Engineer: The target is the Lj965 prophage protein: MRLKDSDLITVYLREPMNTQDDEGYSICGWGDPQPIRMNVQSAGGTVNAQLYGKDIKYIKTCKYQGDLLAEGHGEGFGVCLKVSSSSDPDYKITAIQEFSTHKNVTLERIKRDEQND

The starting design is a 69-residue minibinder: GPEEEEELAEEAFMLWVFARYLRNMISRRLLRRIERLYRGIRREPEKYRRELEELRREFRRQVRRRRRQ

How does it sit?

Analyst: Every structure and binding effect here comes from computation, not measurement. Helix 1 lies across the target's strands, with binder Glu6, Ala9 and Glu10 against target Phe99, and binder Phe13 and Val17 against target Thr106. Binder Phe18 and Tyr21 meet target Ile56 and Ile59. Helix 2 reaches the backbone of target Glu98, while helix 3 covers target Asn48, Leu51 and Tyr52.

Engineer: I'm considering a variant with Glu6 to Met and Arg56 to Met. Does it bind better or worse than the start?

Analyst: Far better, as predicted, so it becomes the parent for further changes. Met6 still rests on target Phe99, Met56 gives up a hydrogen bond to target Asn48, and binder Ala9 and Glu10 gain bonds to target Gln97 and Asn104. Methionine plausibly suits an aromatic neighbour better than glutamate does, but neither change can be credited alone.

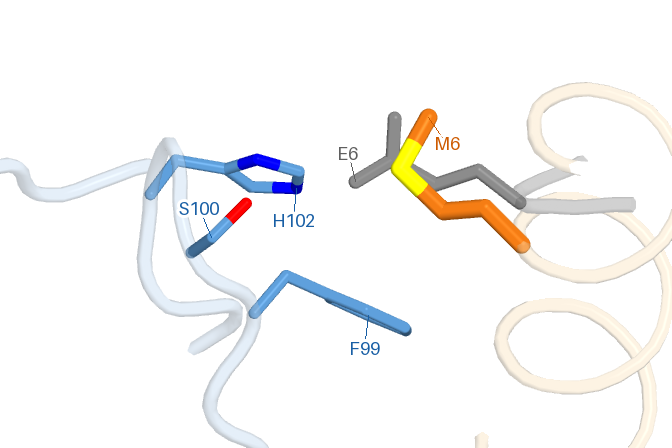
Glu6 to Met beside target Phe99 and His102, with the old side chain gray, the new one orange and target residues blue. In every panel, a dashed line is a polar contact in that particular model; the discussion ignores those that don't recur across predictions.

Engineer: Would a variant with Leu22 to Phe and Tyr38 to Phe beat the parent?

Analyst: Probably not; it is predicted to fall far short. Phe22 leans on target Tyr52 and Asp55, while Phe38 only grazes target Gln97. Binder Arg60 stops packing on Tyr52, perhaps from crowding, though either change could be responsible.

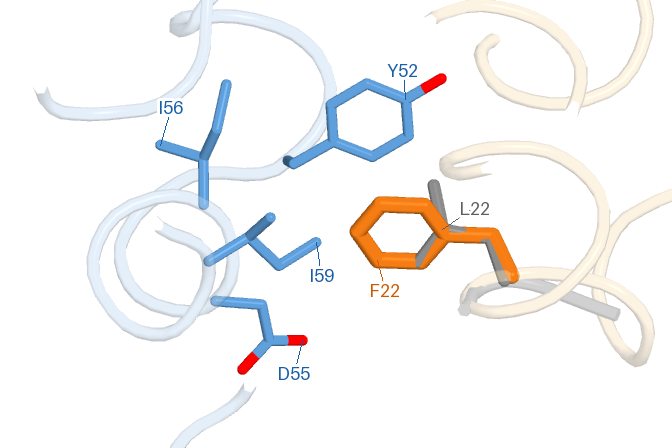
Leu22 to Phe near target Tyr52 and Asp55.

Engineer: True or false: the Phe18 to Leu variant and the parent bind about equally.

Analyst: False; predicted binding is worse. The ring sits among target Ala43, Tyr52, Ile56 and Ile59, whereas leucine meets only Val47 and Tyr52. It probably underfills this hydrophobic patch.

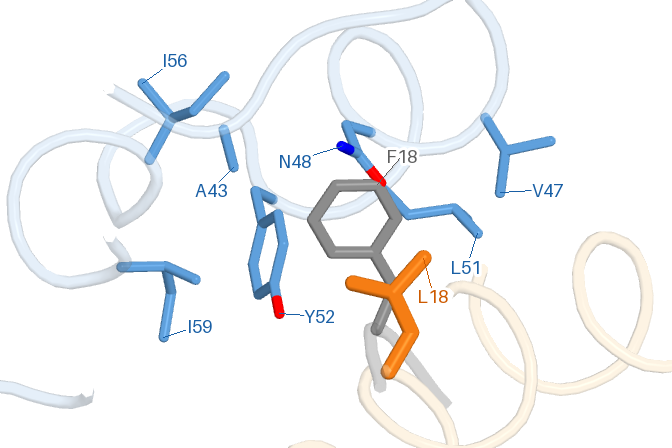
Phe18 to Leu among target Ala43, Val47, Tyr52, Ile56 and Ile59.

Engineer: Does Arg60 to Phe improve binding, or is it a liability?

Analyst: It's a predicted liability. This helix 3 arginine lies against target Leu51 and Tyr52, hydrogen bonding to the latter. Phenylalanine turns to target Val47, Gln50 and Leu51, and binder Phe18 and Phe59 also lose Tyr52.

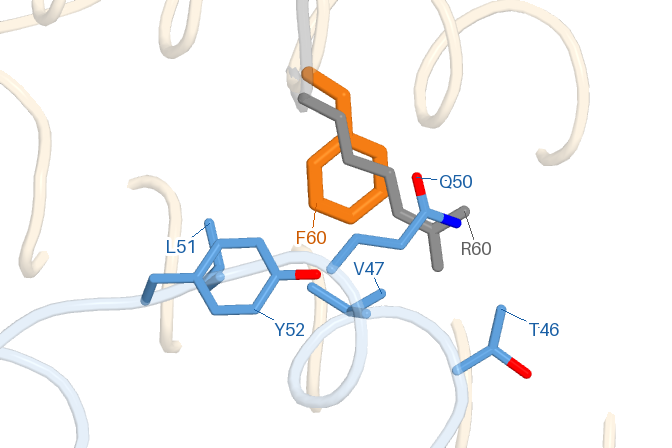
Arg60 to Phe near target Val47, Gln50, Leu51 and Tyr52.

Engineer: Assess whether Met6 to Tyr damages binding.

Analyst: It does; modelled binding suffers. Tyrosine keeps target Phe99 and adds a hydrogen bond to target Ser100, so local contacts don't explain the drop. Farther away, binder Arg67 loses its bond to the backbone of target Tyr52.

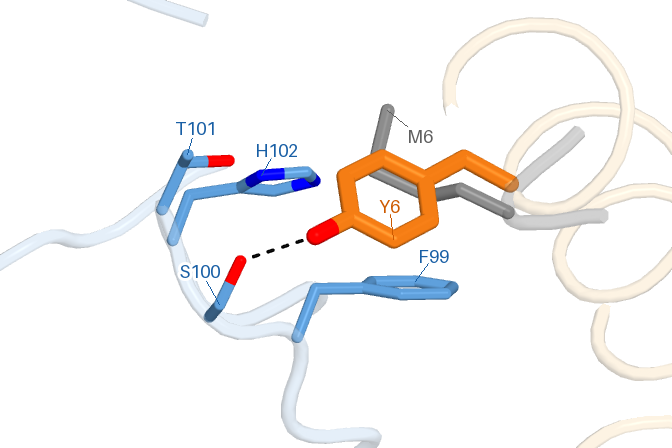
Met6 to Tyr beside target Phe99 and Ser100.

Engineer: How would binding shift with Arg60 to Trp?

Analyst: It is expected to stay about level, so the parent stands. Tryptophan stays against target Tyr52, and binder Arg64 now hydrogen bonds to that tyrosine. This may offset the lost Arg60 bond and binder Phe18 leaving Tyr52.

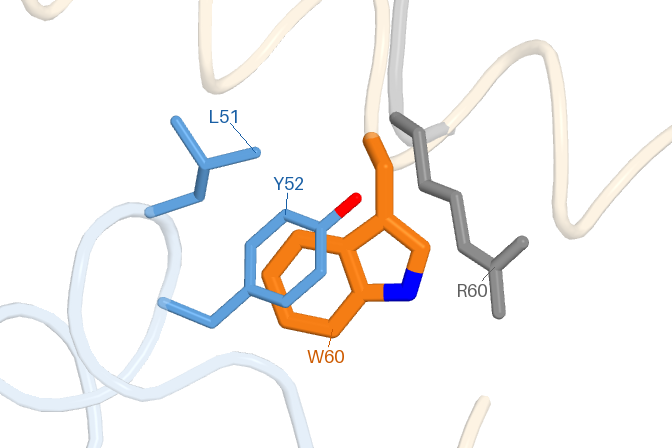
Arg60 to Trp beside target Leu51 and Tyr52.

Engineer: Is a variant with Glu10 to Arg and Tyr38 to Trp better or worse than the parent?

Analyst: Far worse, by prediction. Glu10 has a salt bridge with target Lys63 and hydrogen bonds to target His102 and Asn104. Arginine loses these and puts a positive charge beside the lysine. Repulsion is a likely cause, although Trp38, which just brushes target Gln97, may contribute.

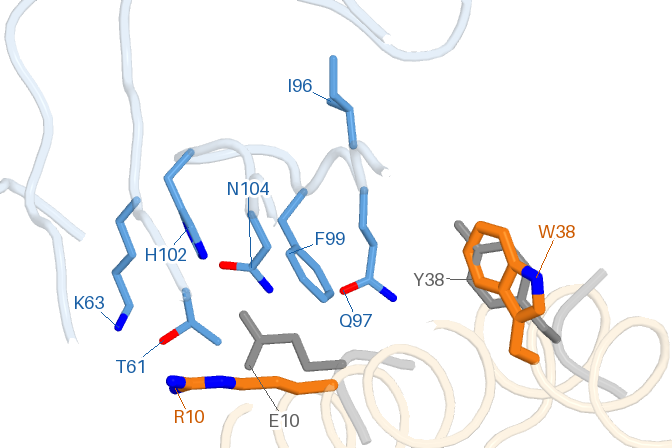
Glu10 to Arg and Tyr38 to Trp with target Lys63, Gln97, His102 and Asn104.

Engineer: If built, would Tyr21 to Met with Leu22 to Ile beat the parent?

Analyst: Probably not; computed binding is much weaker. Met21 keeps target Asp55, Ile59 and Glu108 but loses Ile56 and the bond to the Asp55 backbone. Ile22, like the leucine, hardly reaches the target. Losing the ring may matter, but the changes aren't separated.

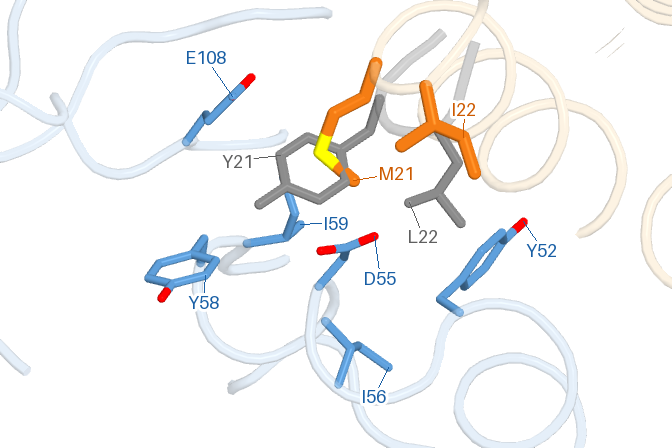
Tyr21 to Met and Leu22 to Ile near target Asp55, Ile56, Ile59 and Glu108.

Engineer: Claim: Arg60 to Leu leaves binding about equal. True or false?

Analyst: False; it is predicted to bind worse. Leucine keeps target Leu51 but not Tyr52. As with phenylalanine, and unlike tryptophan, binder Phe59 also loses Tyr52, suggesting that helix 3's hold on that ring matters.

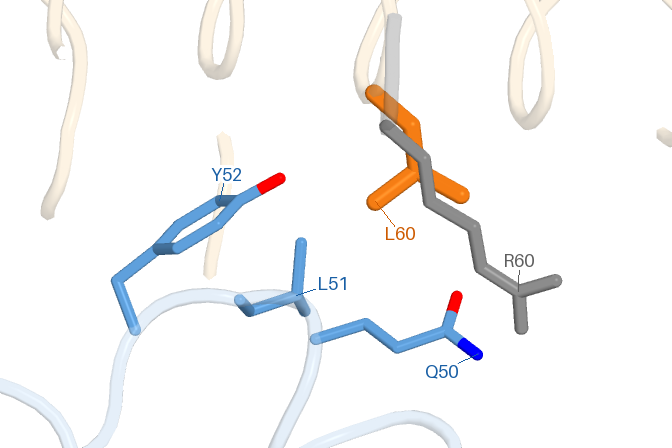
Arg60 to Leu near target Leu51 and Tyr52.

Engineer: Is Phe59 to Tyr an improvement or a liability?

Analyst: It improves predicted binding, and this variant becomes the parent. Tyr59 keeps target Tyr52 and adds Leu51. Binder Glu11 gains target Val47 and Asn48, and binder Met14 gains target Thr46. That broader coverage seems to outweigh the losses, which include hydrogen bonds to target His102 and Asp55.

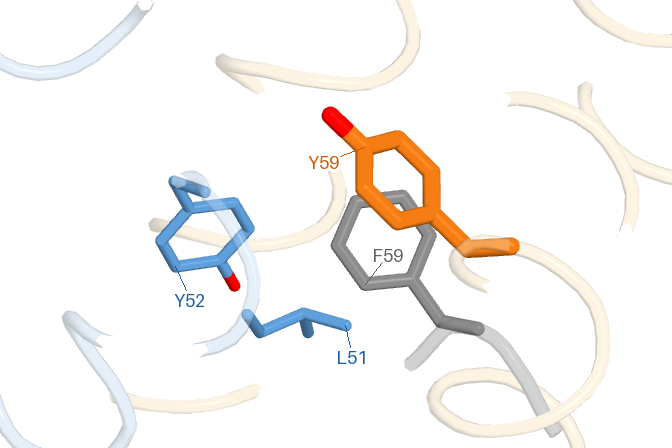
Phe59 to Tyr beside target Leu51 and Tyr52.

Engineer: Does Tyr38 to Arg damage binding?

Analyst: It does; predicted binding suffers badly. This helix 2 tyrosine rests on target Gln97, and arginine hydrogen bonds to it instead. Helix 1 loses its bonds to target Gln97, Asn104 and Asn48, so arginine may unsettle the wider polar network.

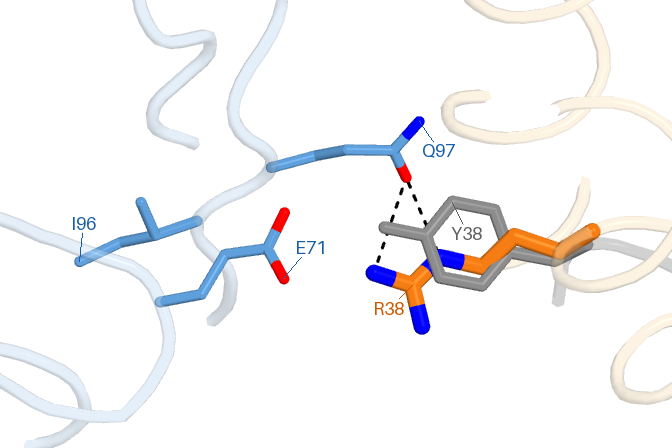
Tyr38 to Arg near target Glu71, Ile96 and Gln97.

Engineer: How would binding shift if the binder took on Glu11 to Phe?

Analyst: It is expected to weaken sharply. Glutamate touches target Val47 and hydrogen bonds to Asn48, while phenylalanine merely skims Tyr52. The ring cannot make that bond and apparently finds little to replace it.

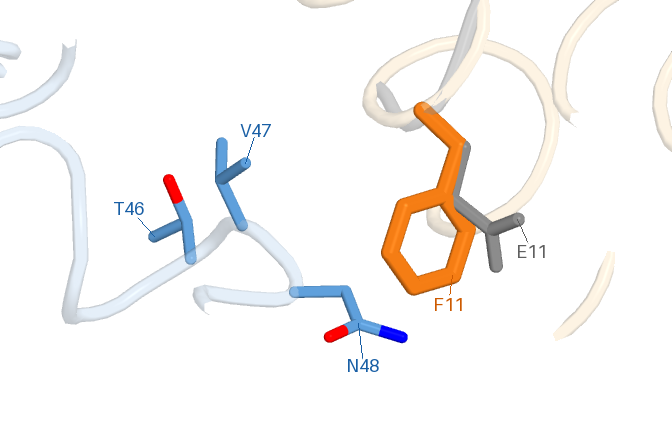
Glu11 to Phe near target Thr46, Val47 and Asn48.

Engineer: Suppose I order Glu11 to Ser with Leu15 to Met. Better or worse?

Analyst: Worse; computed binding drops. Met15 preserves the backbone hydrogen bond to target Tyr52, but Ser11 loses target Val47 and Asn48. Serine may be too short, though a cost from methionine remains possible.

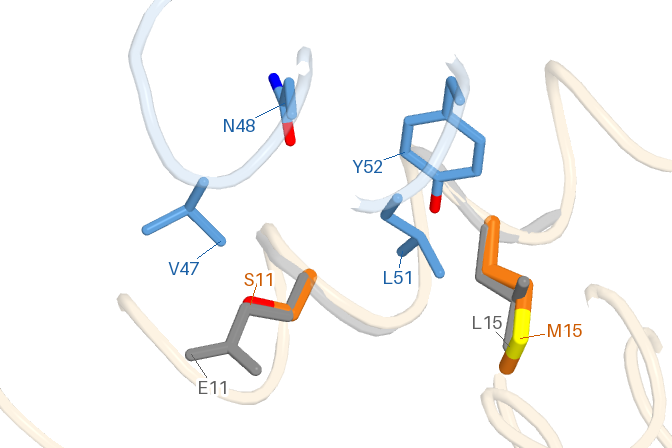
Glu11 to Ser and Leu15 to Met with target Val47, Asn48 and Tyr52.

Engineer: Would Leu15 to Asp with Arg67 to Met beat the parent?

Analyst: Probably not; the prediction is far worse. In the parent, Leu15's backbone bonds to target Tyr52 and Arg67 forms a salt bridge with target Asp55. Methionine cannot pair charges, but the variant has no reliable placement, so its contacts can't explain the result.

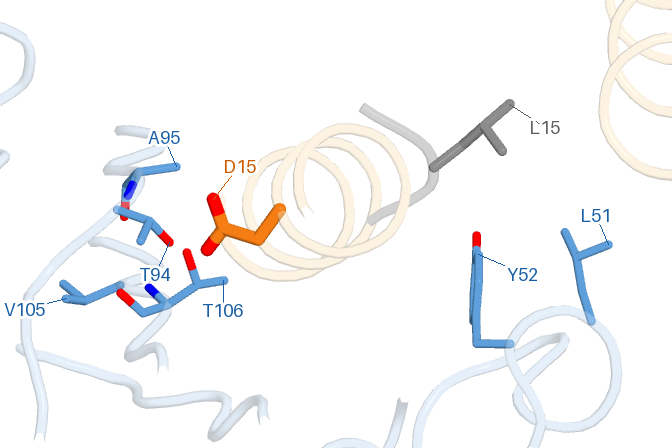
Leu15 to Asp, laid onto the parent's pose, with target Leu51 and Tyr52.

Engineer: True or false: Tyr21 to Phe with Arg39 to Glu binds about as well as the parent.

Analyst: True, as modelled, and the parent stays. Phe21 keeps target Asp55, Tyr58 and Glu108 and adds Ile59, suggesting the hydroxyl is dispensable. Binder position 39 has no lasting target contact either way.

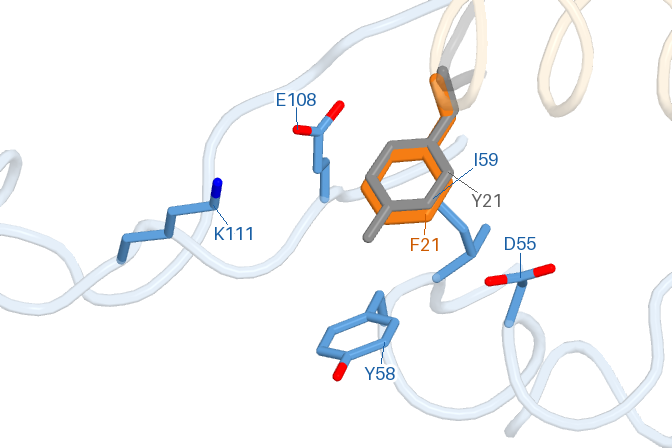
Tyr21 to Phe among target Asp55, Tyr58, Ile59 and Glu108.

Engineer: Does Tyr59 to Thr with Arg67 to Lys help, or is it a liability?

Analyst: It's a computed liability. Thr59 keeps target Tyr52 but loses Leu51, and Lys67, though still positive, misses the salt bridge with target Asp55. Either loss could account for it.

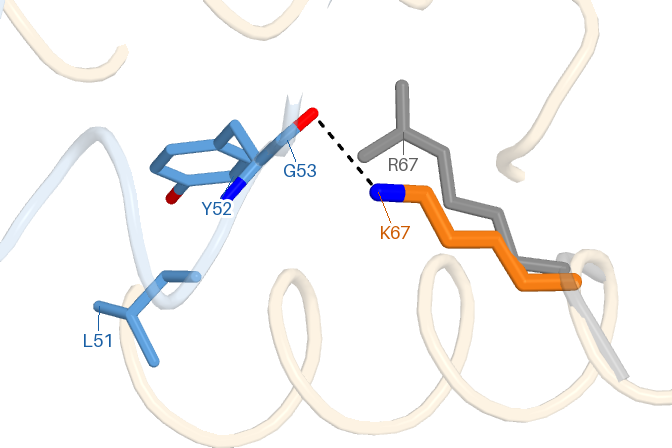
Arg67 to Lys near target Leu51, Tyr52 and Gly53, with the parent laid onto the new pose.

Engineer: Assess whether Phe13 to Tyr with Arg20 to Ile damages binding.

Analyst: It does, severely, in the prediction. Phe13 lies on target Ala95, Ile96, Gln97 and Thr106, and Arg20 bonds to the backbone of target Thr94. The variant's position is too uncertain to show which change matters.

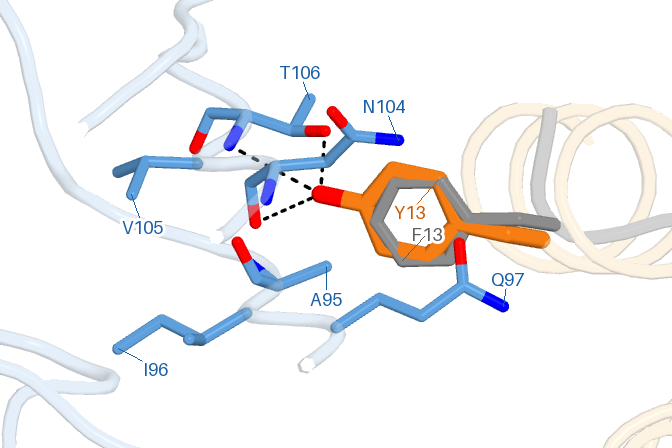
Phe13 to Tyr with target Ala95, Ile96, Gln97 and Thr106.

Engineer: How would Phe13 to Trp shift binding?

Analyst: It is predicted to weaken greatly. Tryptophan leaves target Ala95, Ile96 and Gln97 to lie on Asn104, Val105 and Thr106. Despite a new hydrogen bond to Thr106, the larger ring seems not to fit the original seat.

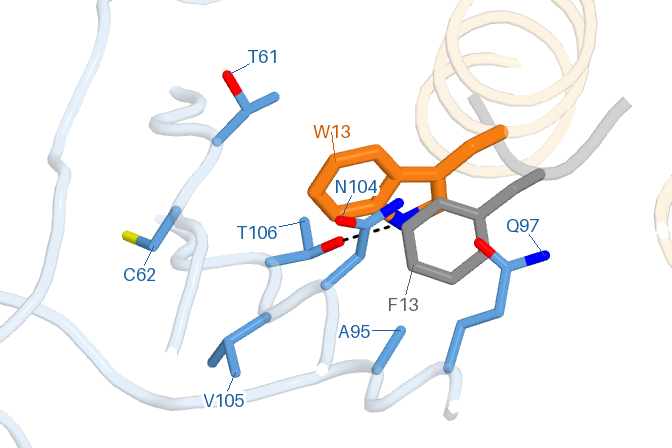
Phe13 to Trp among target Ala95, Gln97, Asn104, Val105 and Thr106.

Engineer: Is Glu10 to Ser with Phe13 to Thr better or worse than the parent?

Analyst: Much worse; predicted binding falls steeply. Ser10 loses its hold on target Phe99 and Asn104, and Thr13 retains only target Gln97. Both probably cover too little of the strands, though their shares are unknown.

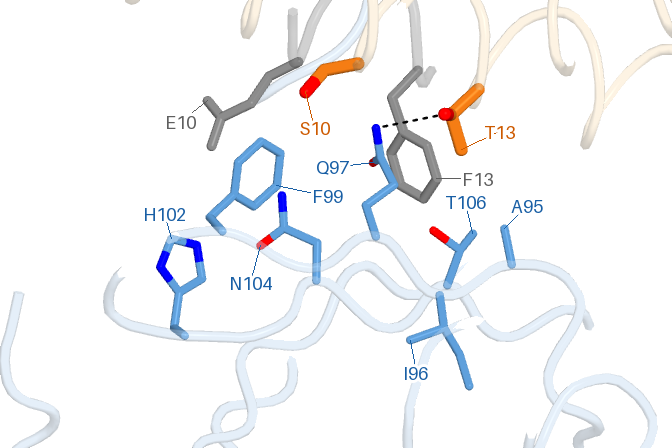
Phe13 to Thr and Glu10 to Ser with target Gln97, Phe99, Asn104 and Thr106.

Engineer: Which design comes out best?

Analyst: The one carrying Glu6 to Met, Arg56 to Met and Phe59 to Tyr. Its modelled interface is confident, and it is predicted to bind far better than the start: GPEEEMELAEEAFMLWVFARYLRNMISRRLLRRIERLYRGIRREPEKYRRELEELMREYRRQVRRRRRQ

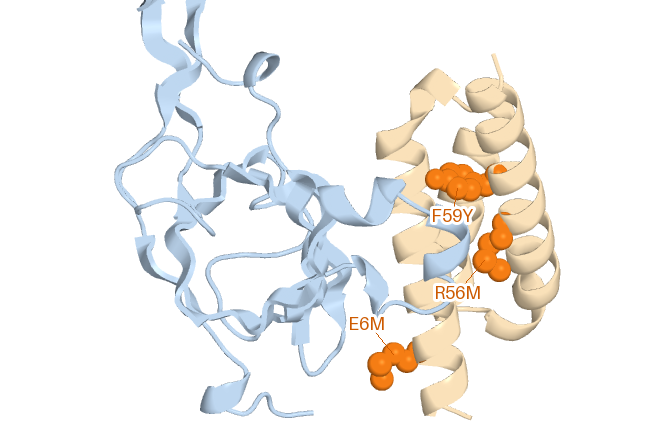
The final complex, with the target pale blue, the binder pale orange and the changed side chains as orange spheres.

Engineer: What does this target want from a binder?

Analyst: The predictions favor phenylalanine at binder position 13, over target Ala95 and Thr106, and at 18, in the patch around target Ile56. They favor tyrosine at 38 against target Gln97 and at 59 against target Leu51 and Tyr52, while either ring appears acceptable at 21. Methionines at 6 and 56 are favored as a pair.

For polar contacts, they favor binder Glu10 near target Lys63 and Asn104, and binder Glu11 reaching target Asn48. Binder position 60 takes arginine or tryptophan. Binder Arg20 and Arg67 look worth keeping, though that evidence comes from paired changes.

In the binder, the predictions argue against resizing Phe13, shrinking Phe18, tyrosine at 6, phenylalanine at 11, arginine at 38, leucine or phenylalanine at 60, and probably a positive charge at 10.